The target is a GNAT family acetyltransferase from Lachnospiraceae: MNEIGEKETDEELLKGLISRINIADANEDVSFDVIWKDNHAAGFAFYSVDGGIKGVIPPGYGYIMEFYVEETWRRKGIGTDCVRRICERLKKVGCENIYLTSVPGSEEFWKNCGFTSTDLLDPDNGLHIWIRNI

The starting minibinder, our initial template: DDSEARSRAVLFVADRFRPDDDDDDDDDDDRWNRLPPEDRKIAREFATDLLNLSDSTQELIISALHHSDSPPSPRSLRKILAVIRFAGRREQ

Backbone model:
Amino acid sequence: MNEIGEKETDEELLKGLISRINIADANEDVSFDVIWKDNHAAGFAFYSVDGGIKGVIPPGYGYIMEFYVEETWRRKGIGTDCVRRICERLKKVGCENIYLTSVPGSEEFWKNCGFTSTDLLDPDNGLHIWIRNI
Amino acid sequence: DDSEARSRAVLFVADRFRPDDDDDDDDDDDRWNRLPPEDRKIAREFATDLLNLSDSTQELIISALHHSDSPPSPRSLRKILAVIRFAGRREQ
């Protein structure tokens, strides 16, 4: 029996995550946070003070680039609490607004976190931009 | 045997926490003992988890740390520990 693919999945995913951690460690404007629950890594968030999207989002917005919570930890407020803490941190460094793009299926979560969908689209991925004033 | 490899990994990780050079004495034990206790604990945990990974994953992580422009902070090592468990598979 021959199971294929795990080598590339494990190494490529891990390399990418380490790269993001290193970027955040080297750049004060970028953060990589692990979401902890009961000594278990329940997810992670990758976010920044952003330079904006020309003609769409002005510079200086916070930007949530990646946000992930394991399914077993969802629906306990962990994700919402993490977003609240991200917003507080970004407010402390001077952001008045935060934006993100929501993949299909995550809209209710971001709405519950106080984000509002806009008619704007991110030109790189075609997804709706969601914004929260903080 | 595994004990020796673990000790070497601990020393390797401890080298990444070395203070900026100030004409040091090259005392490896002193360098390790100067680390705050929390940083030593994190370094040991990192080394333990690192040695439990496949050889290719170990080499990938060591290479990524080696190519960093600055030594990783203790917080970054904890994050790497967390994503190792998150991204890795315990296939076999």

Every structure here, and every gain, loss or tie, is computed rather than measured.

## S73T, V83I and F86A

The binder's Ser73 hydrogen-bonds to target Asp25, Val83 touches target Leu17, Ile21 and Phe32, and Phe86 meets target Phe44, Tyr68 and Glu70. Any binding benefit from replacing all three?

None: the mutant is a large predicted liability and cannot be placed reliably. Losing the aromatic ring may leave a hole.

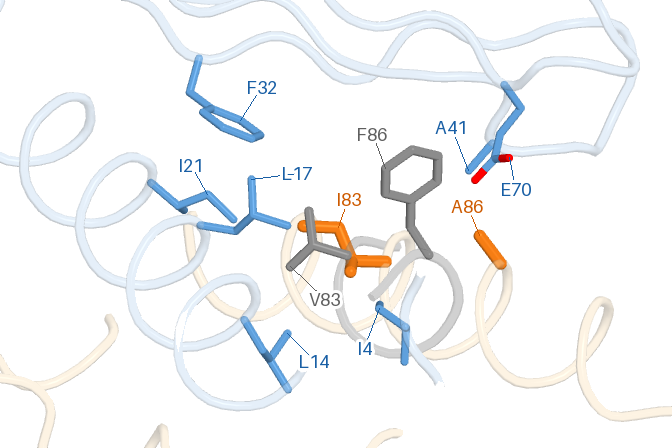
V83I and F86A, old side chains gray and new orange, with target residues including Leu17, Phe32 and Glu70 in blue. These views use one predicted model apiece and draw its polar contacts as dashes; only those that persist from model to model count as bonds in the text.

## K79V, A82D and F86Y

Along with Phe86, this changes binder Lys79, hydrogen-bonded to the target's Phe32 backbone, and Ala82, against target Val34 and Trp36. Is the mutant predicted to bind more strongly?

No, far more weakly, with no dependable pose. Burying aspartate against hydrophobic residues is one plausible cause.

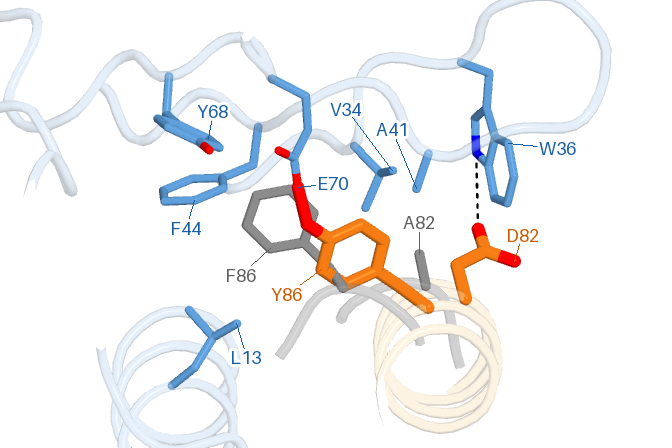
F86Y and A82D near target Val34, Trp36 and Phe44.

## P72I and F86W

Binder Pro72, in a loop, grazes target Asp25, while Phe86 faces the target's aromatic patch. Is this pair harmful or helpful?

Helpful, the prediction says, and it becomes the template. Ile72 rests against Asp25, and Trp86 adds target Leu13, Leu17 and Ala41, plus a hydrogen bond to Glu70. The larger ring probably fills the site better, though either replacement could contribute.

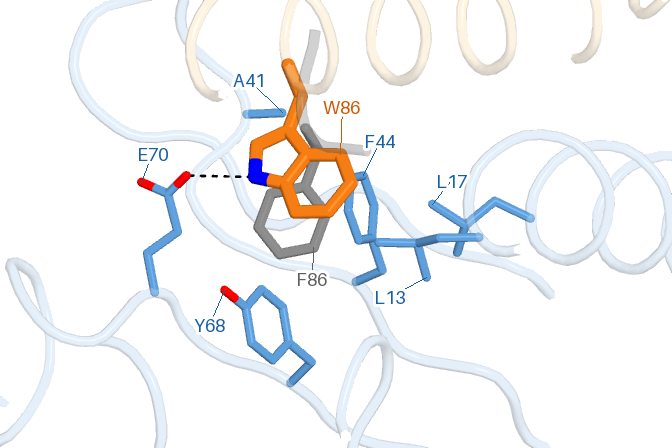
F86W among target Leu13, Phe44, Tyr68 and Glu70.

## L60R, L65T and I72Y

Binder Leu60 touches target Lys15, Ile72 touches target Asp25, and Leu65 has no steady partner. True or false: these replacements change binding very little?

False; predicted binding deteriorates. Arg60 forms a salt bridge with target Glu11 and Tyr72 hydrogen-bonds to target Asn22, but binder Ser73 loses its backbone bond to Asp25, which may matter more.

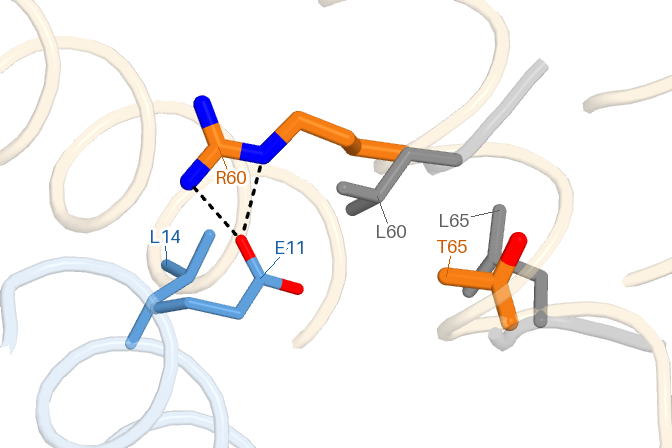
L60R and L65T with target Glu11 and Leu14, the old binder overlaid on the new pose.

## I80G and W86L

Binder Ile80 lies against target Ile18 and Ile21, and Trp86 fills the aromatic patch. Does shrinking both push affinity up or down?

Sharply down in the prediction, which finds no convincing pose. Glycine may destabilize helix 5, and leucine cannot offer tryptophan's breadth or hydrogen bond.

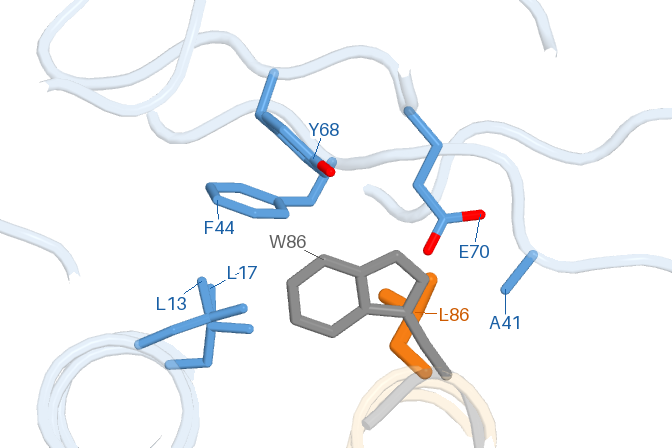
W86L beside target Phe44, Tyr68 and Glu70.

## S76Y, I80Q and I84R

Binder Ser76 hydrogen-bonds to target Asp25, Ile80 covers target Ile18 and Ile21, and Ile84 brushes target Leu14. Are the replacements tolerated without loss of affinity?

No, predicted affinity falls steeply and the placement is uncertain. Tyrosine may crowd Asp25, while the other replacements bring polar groups to a greasy surface.

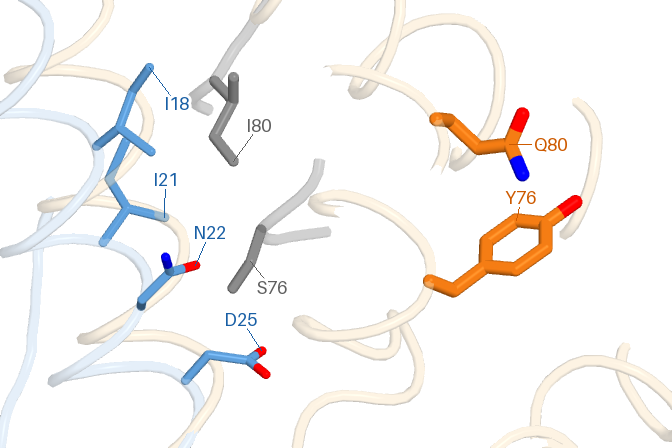
S76Y and I80Q, laid onto the template's pose, near target Ile18, Ile21 and Asp25.

## V83I and W86I

Binder Val83 now touches target Leu14, Leu17 and Phe44, a helical turn from Trp86 in its patch. Any binding benefit from isoleucine at both?

None; it's a predicted liability. Ile83 reaches more hydrophobic residues, but Ile86 meets only target Ala41 and Gly43. Losing the aromatic contacts and the Glu70 bond probably outweighs that gain.

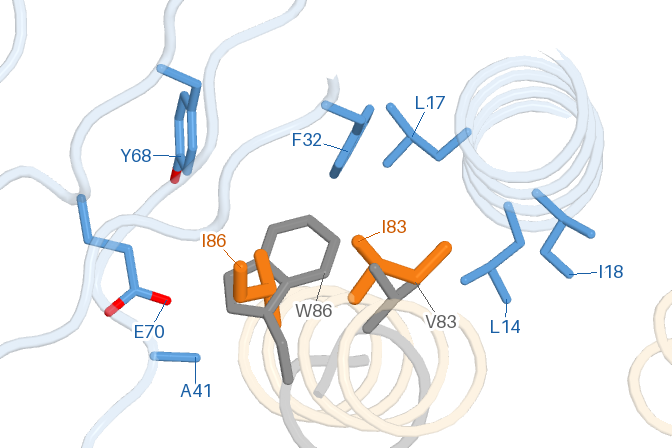
W86I and V83I with target Leu17, Ala41 and Tyr68.

## A64T, I72T and R90F

Binder Ala64 contacts target Ile18 and Asn22, Ile72 meets target Asp25, and Arg90 forms a salt bridge with target Asp10. Is stronger binding predicted?

No, it appears weaker. Thr64 loses a backbone hydrogen bond to Asn22, and Thr72 and Phe90 hardly reach the target. The missing polar links are a likely cost.

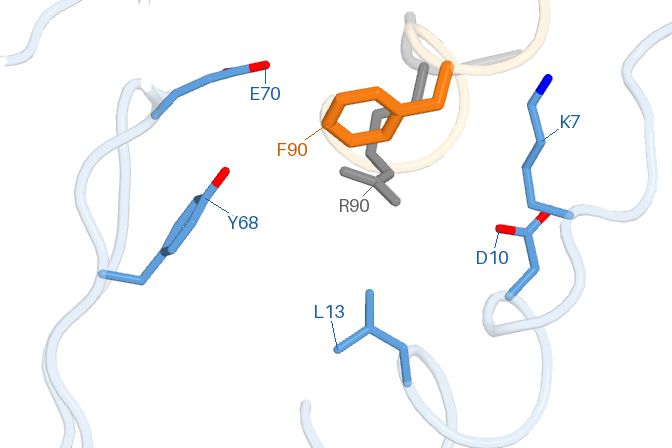
R90F near target Asp10 and Glu70.

## I61V, A64E and E91Q

Binder Ile61 and Ala64 both touch target Ile18, while Glu91 sits near the similarly charged target Asp10. Is this set harmful or helpful?

Helpful, by prediction, so it becomes the template. Val61 keeps Ile18, Glu64 adds target Lys15, and Gln91 removes a like-charge pairing. Better charge matching may explain the joint gain.

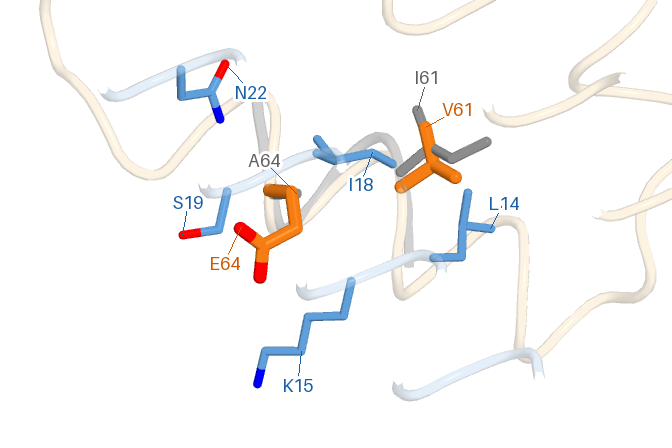
A64E and I61V beside target Lys15, Ile18 and Asn22.

## L60R, S76I and Q91K

Binder Leu60 spans target Glu11, Leu14 and Lys15, Ser76 bonds to target Asp25, and Gln91 skims target Asp10. True or false: binding hardly changes?

False; modelled binding deteriorates greatly. Lys91 touches Asp10, but Arg60 has no steady partner, and neither Ile76 nor binder Ser73 hydrogen-bonds to Asp25. Stranding that carboxylate is probably expensive.

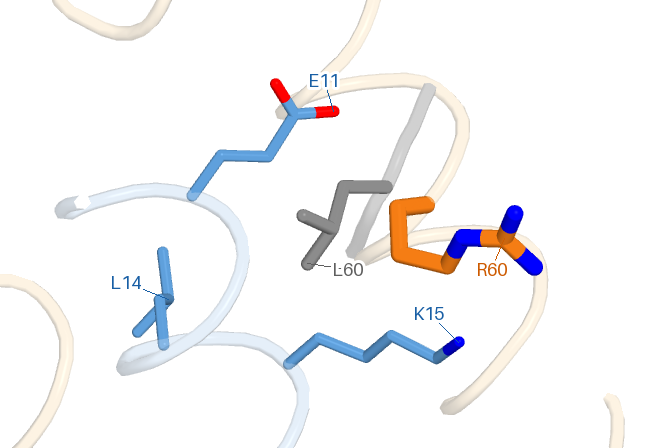
L60R with target Glu11, Leu14 and Lys15.

## S76A, V83A and I84R

Binder Ser76 holds target Asp25, Val83 nestles among target Leu17, Phe32 and Phe44, and Ile84 grazes target Leu14. Do these replacements move affinity up or down?

Far down, as computed. Arg84 reaches Leu14, but Ala76 loses the hydrogen bond and Ala83 keeps only Leu17, suggesting that two anchors loosen together.

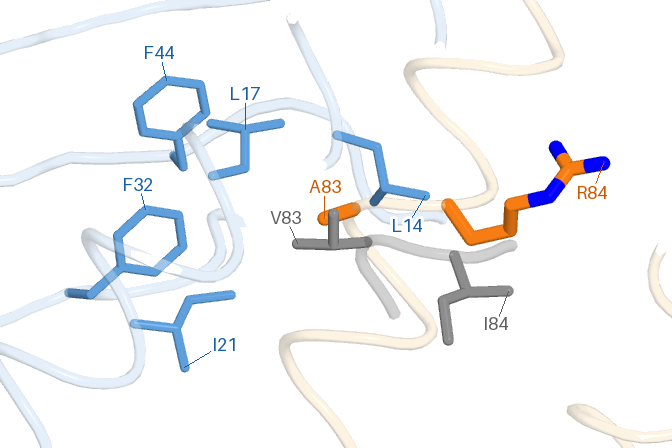
V83A and I84R near target Leu14, Leu17 and Phe32.

## S56T and K79I

Binder Ser56 hydrogen-bonds to target Glu11, and Lys79 to the target's Phe32 backbone. Are branched replacements tolerated without loss of affinity?

No, predicted affinity drops. Ile79 makes hydrophobic contact with target Ile21, Phe32 and Val34, but both hydrogen bonds disappear, which likely explains the loss.

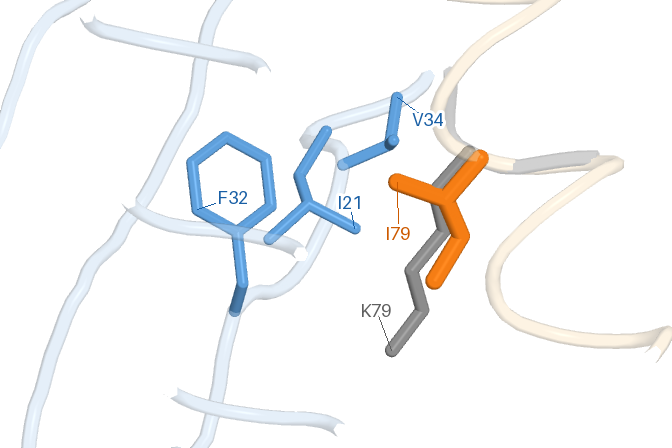
K79I against target Ile21, Phe32 and Val34.

## S56I, E64Y and R90A

Binder Ser56, Glu64 and Arg90 make polar links to target Glu11, Asn22 and Asp10, respectively. Any binding benefit from less polar replacements?

None; the predicted penalty is large. Ile56 still touches Glu11 and Tyr64 reaches target Ser19, but all three links vanish, and extra packing apparently cannot compensate.

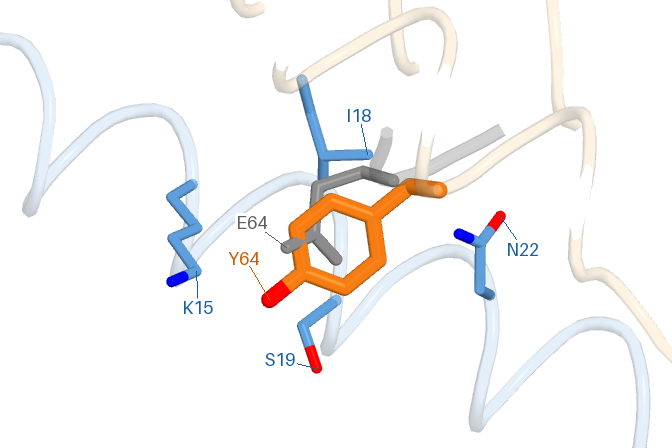
E64Y beside target Lys15, Ile18, Ser19 and Asn22.

## V61Q, S76P and V83T

Binder Val61 touches target Ile18, Ser76 bonds to target Asp25, and Val83 sits against target Leu17, Phe32 and Phe44. Is this mutant expected to bind more strongly?

No, much more weakly, and no trustworthy pose emerges. Proline removes a hydrogen-bond donor, while glutamine and threonine may suit their oily surroundings poorly.

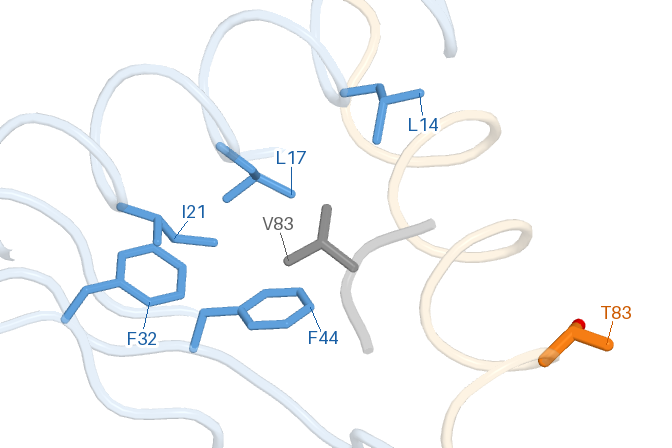
V83T, laid onto the template's pose, among target Leu17, Phe32 and Phe44.

## E64P and S73Q

Binder Glu64 contacts target Lys15, Ile18 and Asn22, and Ser73 grips target Asp25 through backbone and side chain. Is the pair harmful or helpful?

Harmful, according to the prediction. Pro64 only brushes Asn22, and Gln73 lets go of the target. Proline may also distort helix 4.

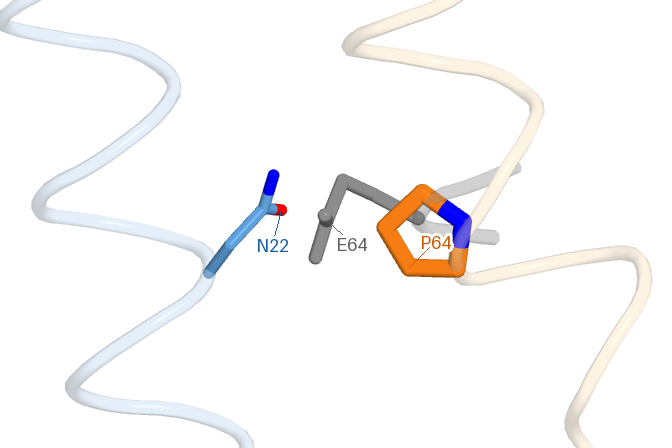
E64P near target Asn22, the old binder overlaid on the new pose.

## F17L and I80A

Binder Phe17, in helix 1, has no steady target contact, while Ile80 leans on target Ile18 and Ile21. True or false: these replacements make little difference?

False; predicted binding improves, giving a new template. Binder Leu17 stays off the target and Ala80 scarcely reaches it, but binder Val61 gains target Leu14, and binder Leu65 and Val83 gain target Ile18. The helices may settle closer, though neither replacement can be credited alone.

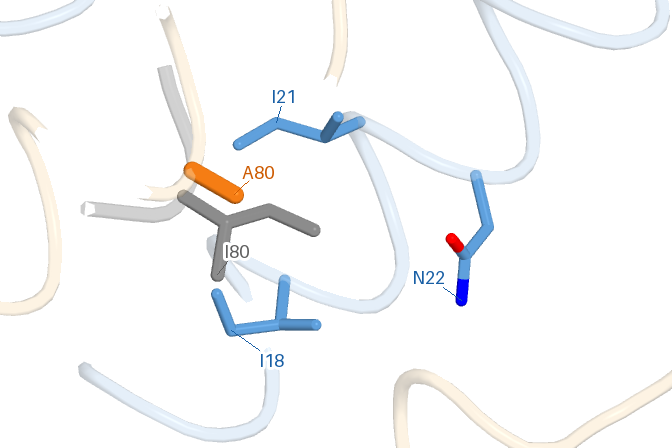
I80A with target Ile18, Ile21 and Asn22.

## L60V and A80I

Binder Leu60 covers target Glu11, Leu14 and Lys15, while Ala80 skims target Ile18 and Ile21. Does this pair push affinity up or down?

Neither, the prediction suggests, and the template stays. Ile80 regains its contacts, while binder Val60 and Val61 miss Leu14 and binder Leu65 leaves Ile18. The gains and losses may cancel.

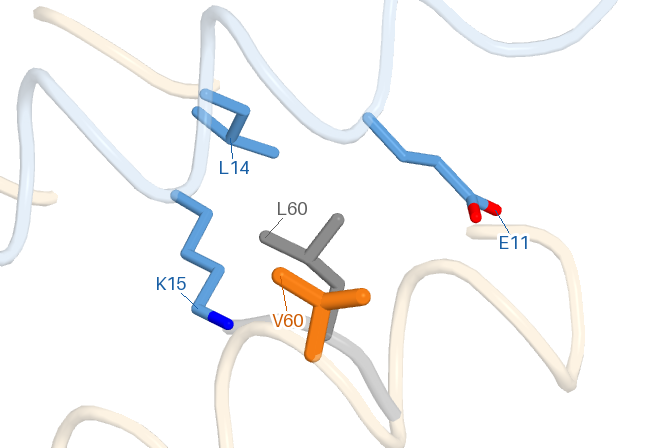
L60V beside target Glu11, Leu14 and Lys15.

## I72H and A82V

Binder Ile72 now grazes target Asn22 and Asp25, and Ala82 fits against target Val34 and Trp36. Are the replacements tolerated without loss of affinity?

No, the predicted loss is large. His72 hydrogen-bonds to Asn22 and Val82 keeps its partners, but binder Lys79 and Arg89 lose target Val34 and Ala41, respectively. Valine may wedge the surfaces apart, though the contacts hardly explain so big a drop.

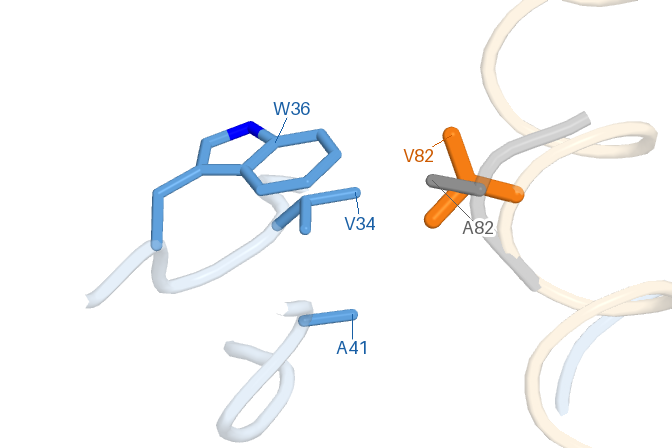
A82V near target Val34, Trp36 and Ala41.

## What this target wants

The best design carries F17L, I61V, A64E, P72I, I80A, F86W and E91Q, and is predicted to bind far better than the start, with a confidently modelled interface.

Its sequence: DDSEARSRAVLFVADRLRPDDDDDDDDDDDRWNRLPPEDRKIAREFATDLLNLSDSTQELVISELHHSDSPISPRSLRKALAVIRWAGRRQQ

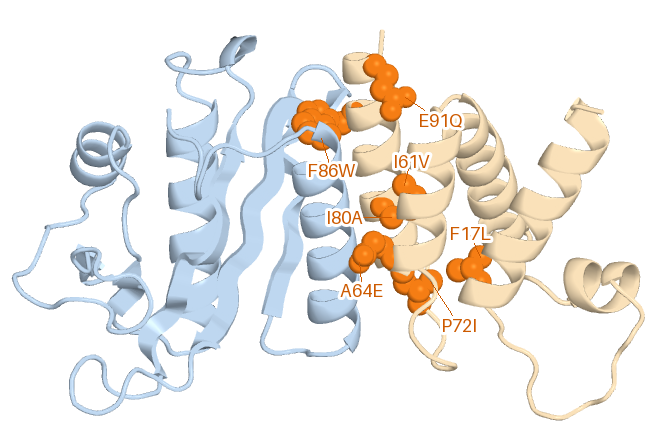
The final complex, target pale blue and binder pale orange, with side chains that differ from the start as orange spheres.

The predictions favor a hydrophobic center on binder helix 5: tryptophan at 86 for target Phe44, Tyr68 and Glu70, valine at 83 for target Leu17 and Phe32, and a small alanine at 82. Position 80 accommodates alanine or isoleucine. On helix 4, aliphatic residues at 60, 61 and 65 cover target Leu14 and Ile18.

Around that center, they favor matched polar partners: binder Ser73 and Ser76 for target Asp25, Ser56 for target Glu11, Glu64 for target Lys15, Lys79 for the target's Phe32 backbone, and Arg90, beside a neutral residue 91, for target Asp10.

Every mutant combines replacements, so individual blame is uncertain. Still, the predictions argue against shrinking residue 86, putting polar groups at 80, 82 or 83, introducing glycine or proline into the contact helices, and trading hydrogen bonds or salt bridges for bulk.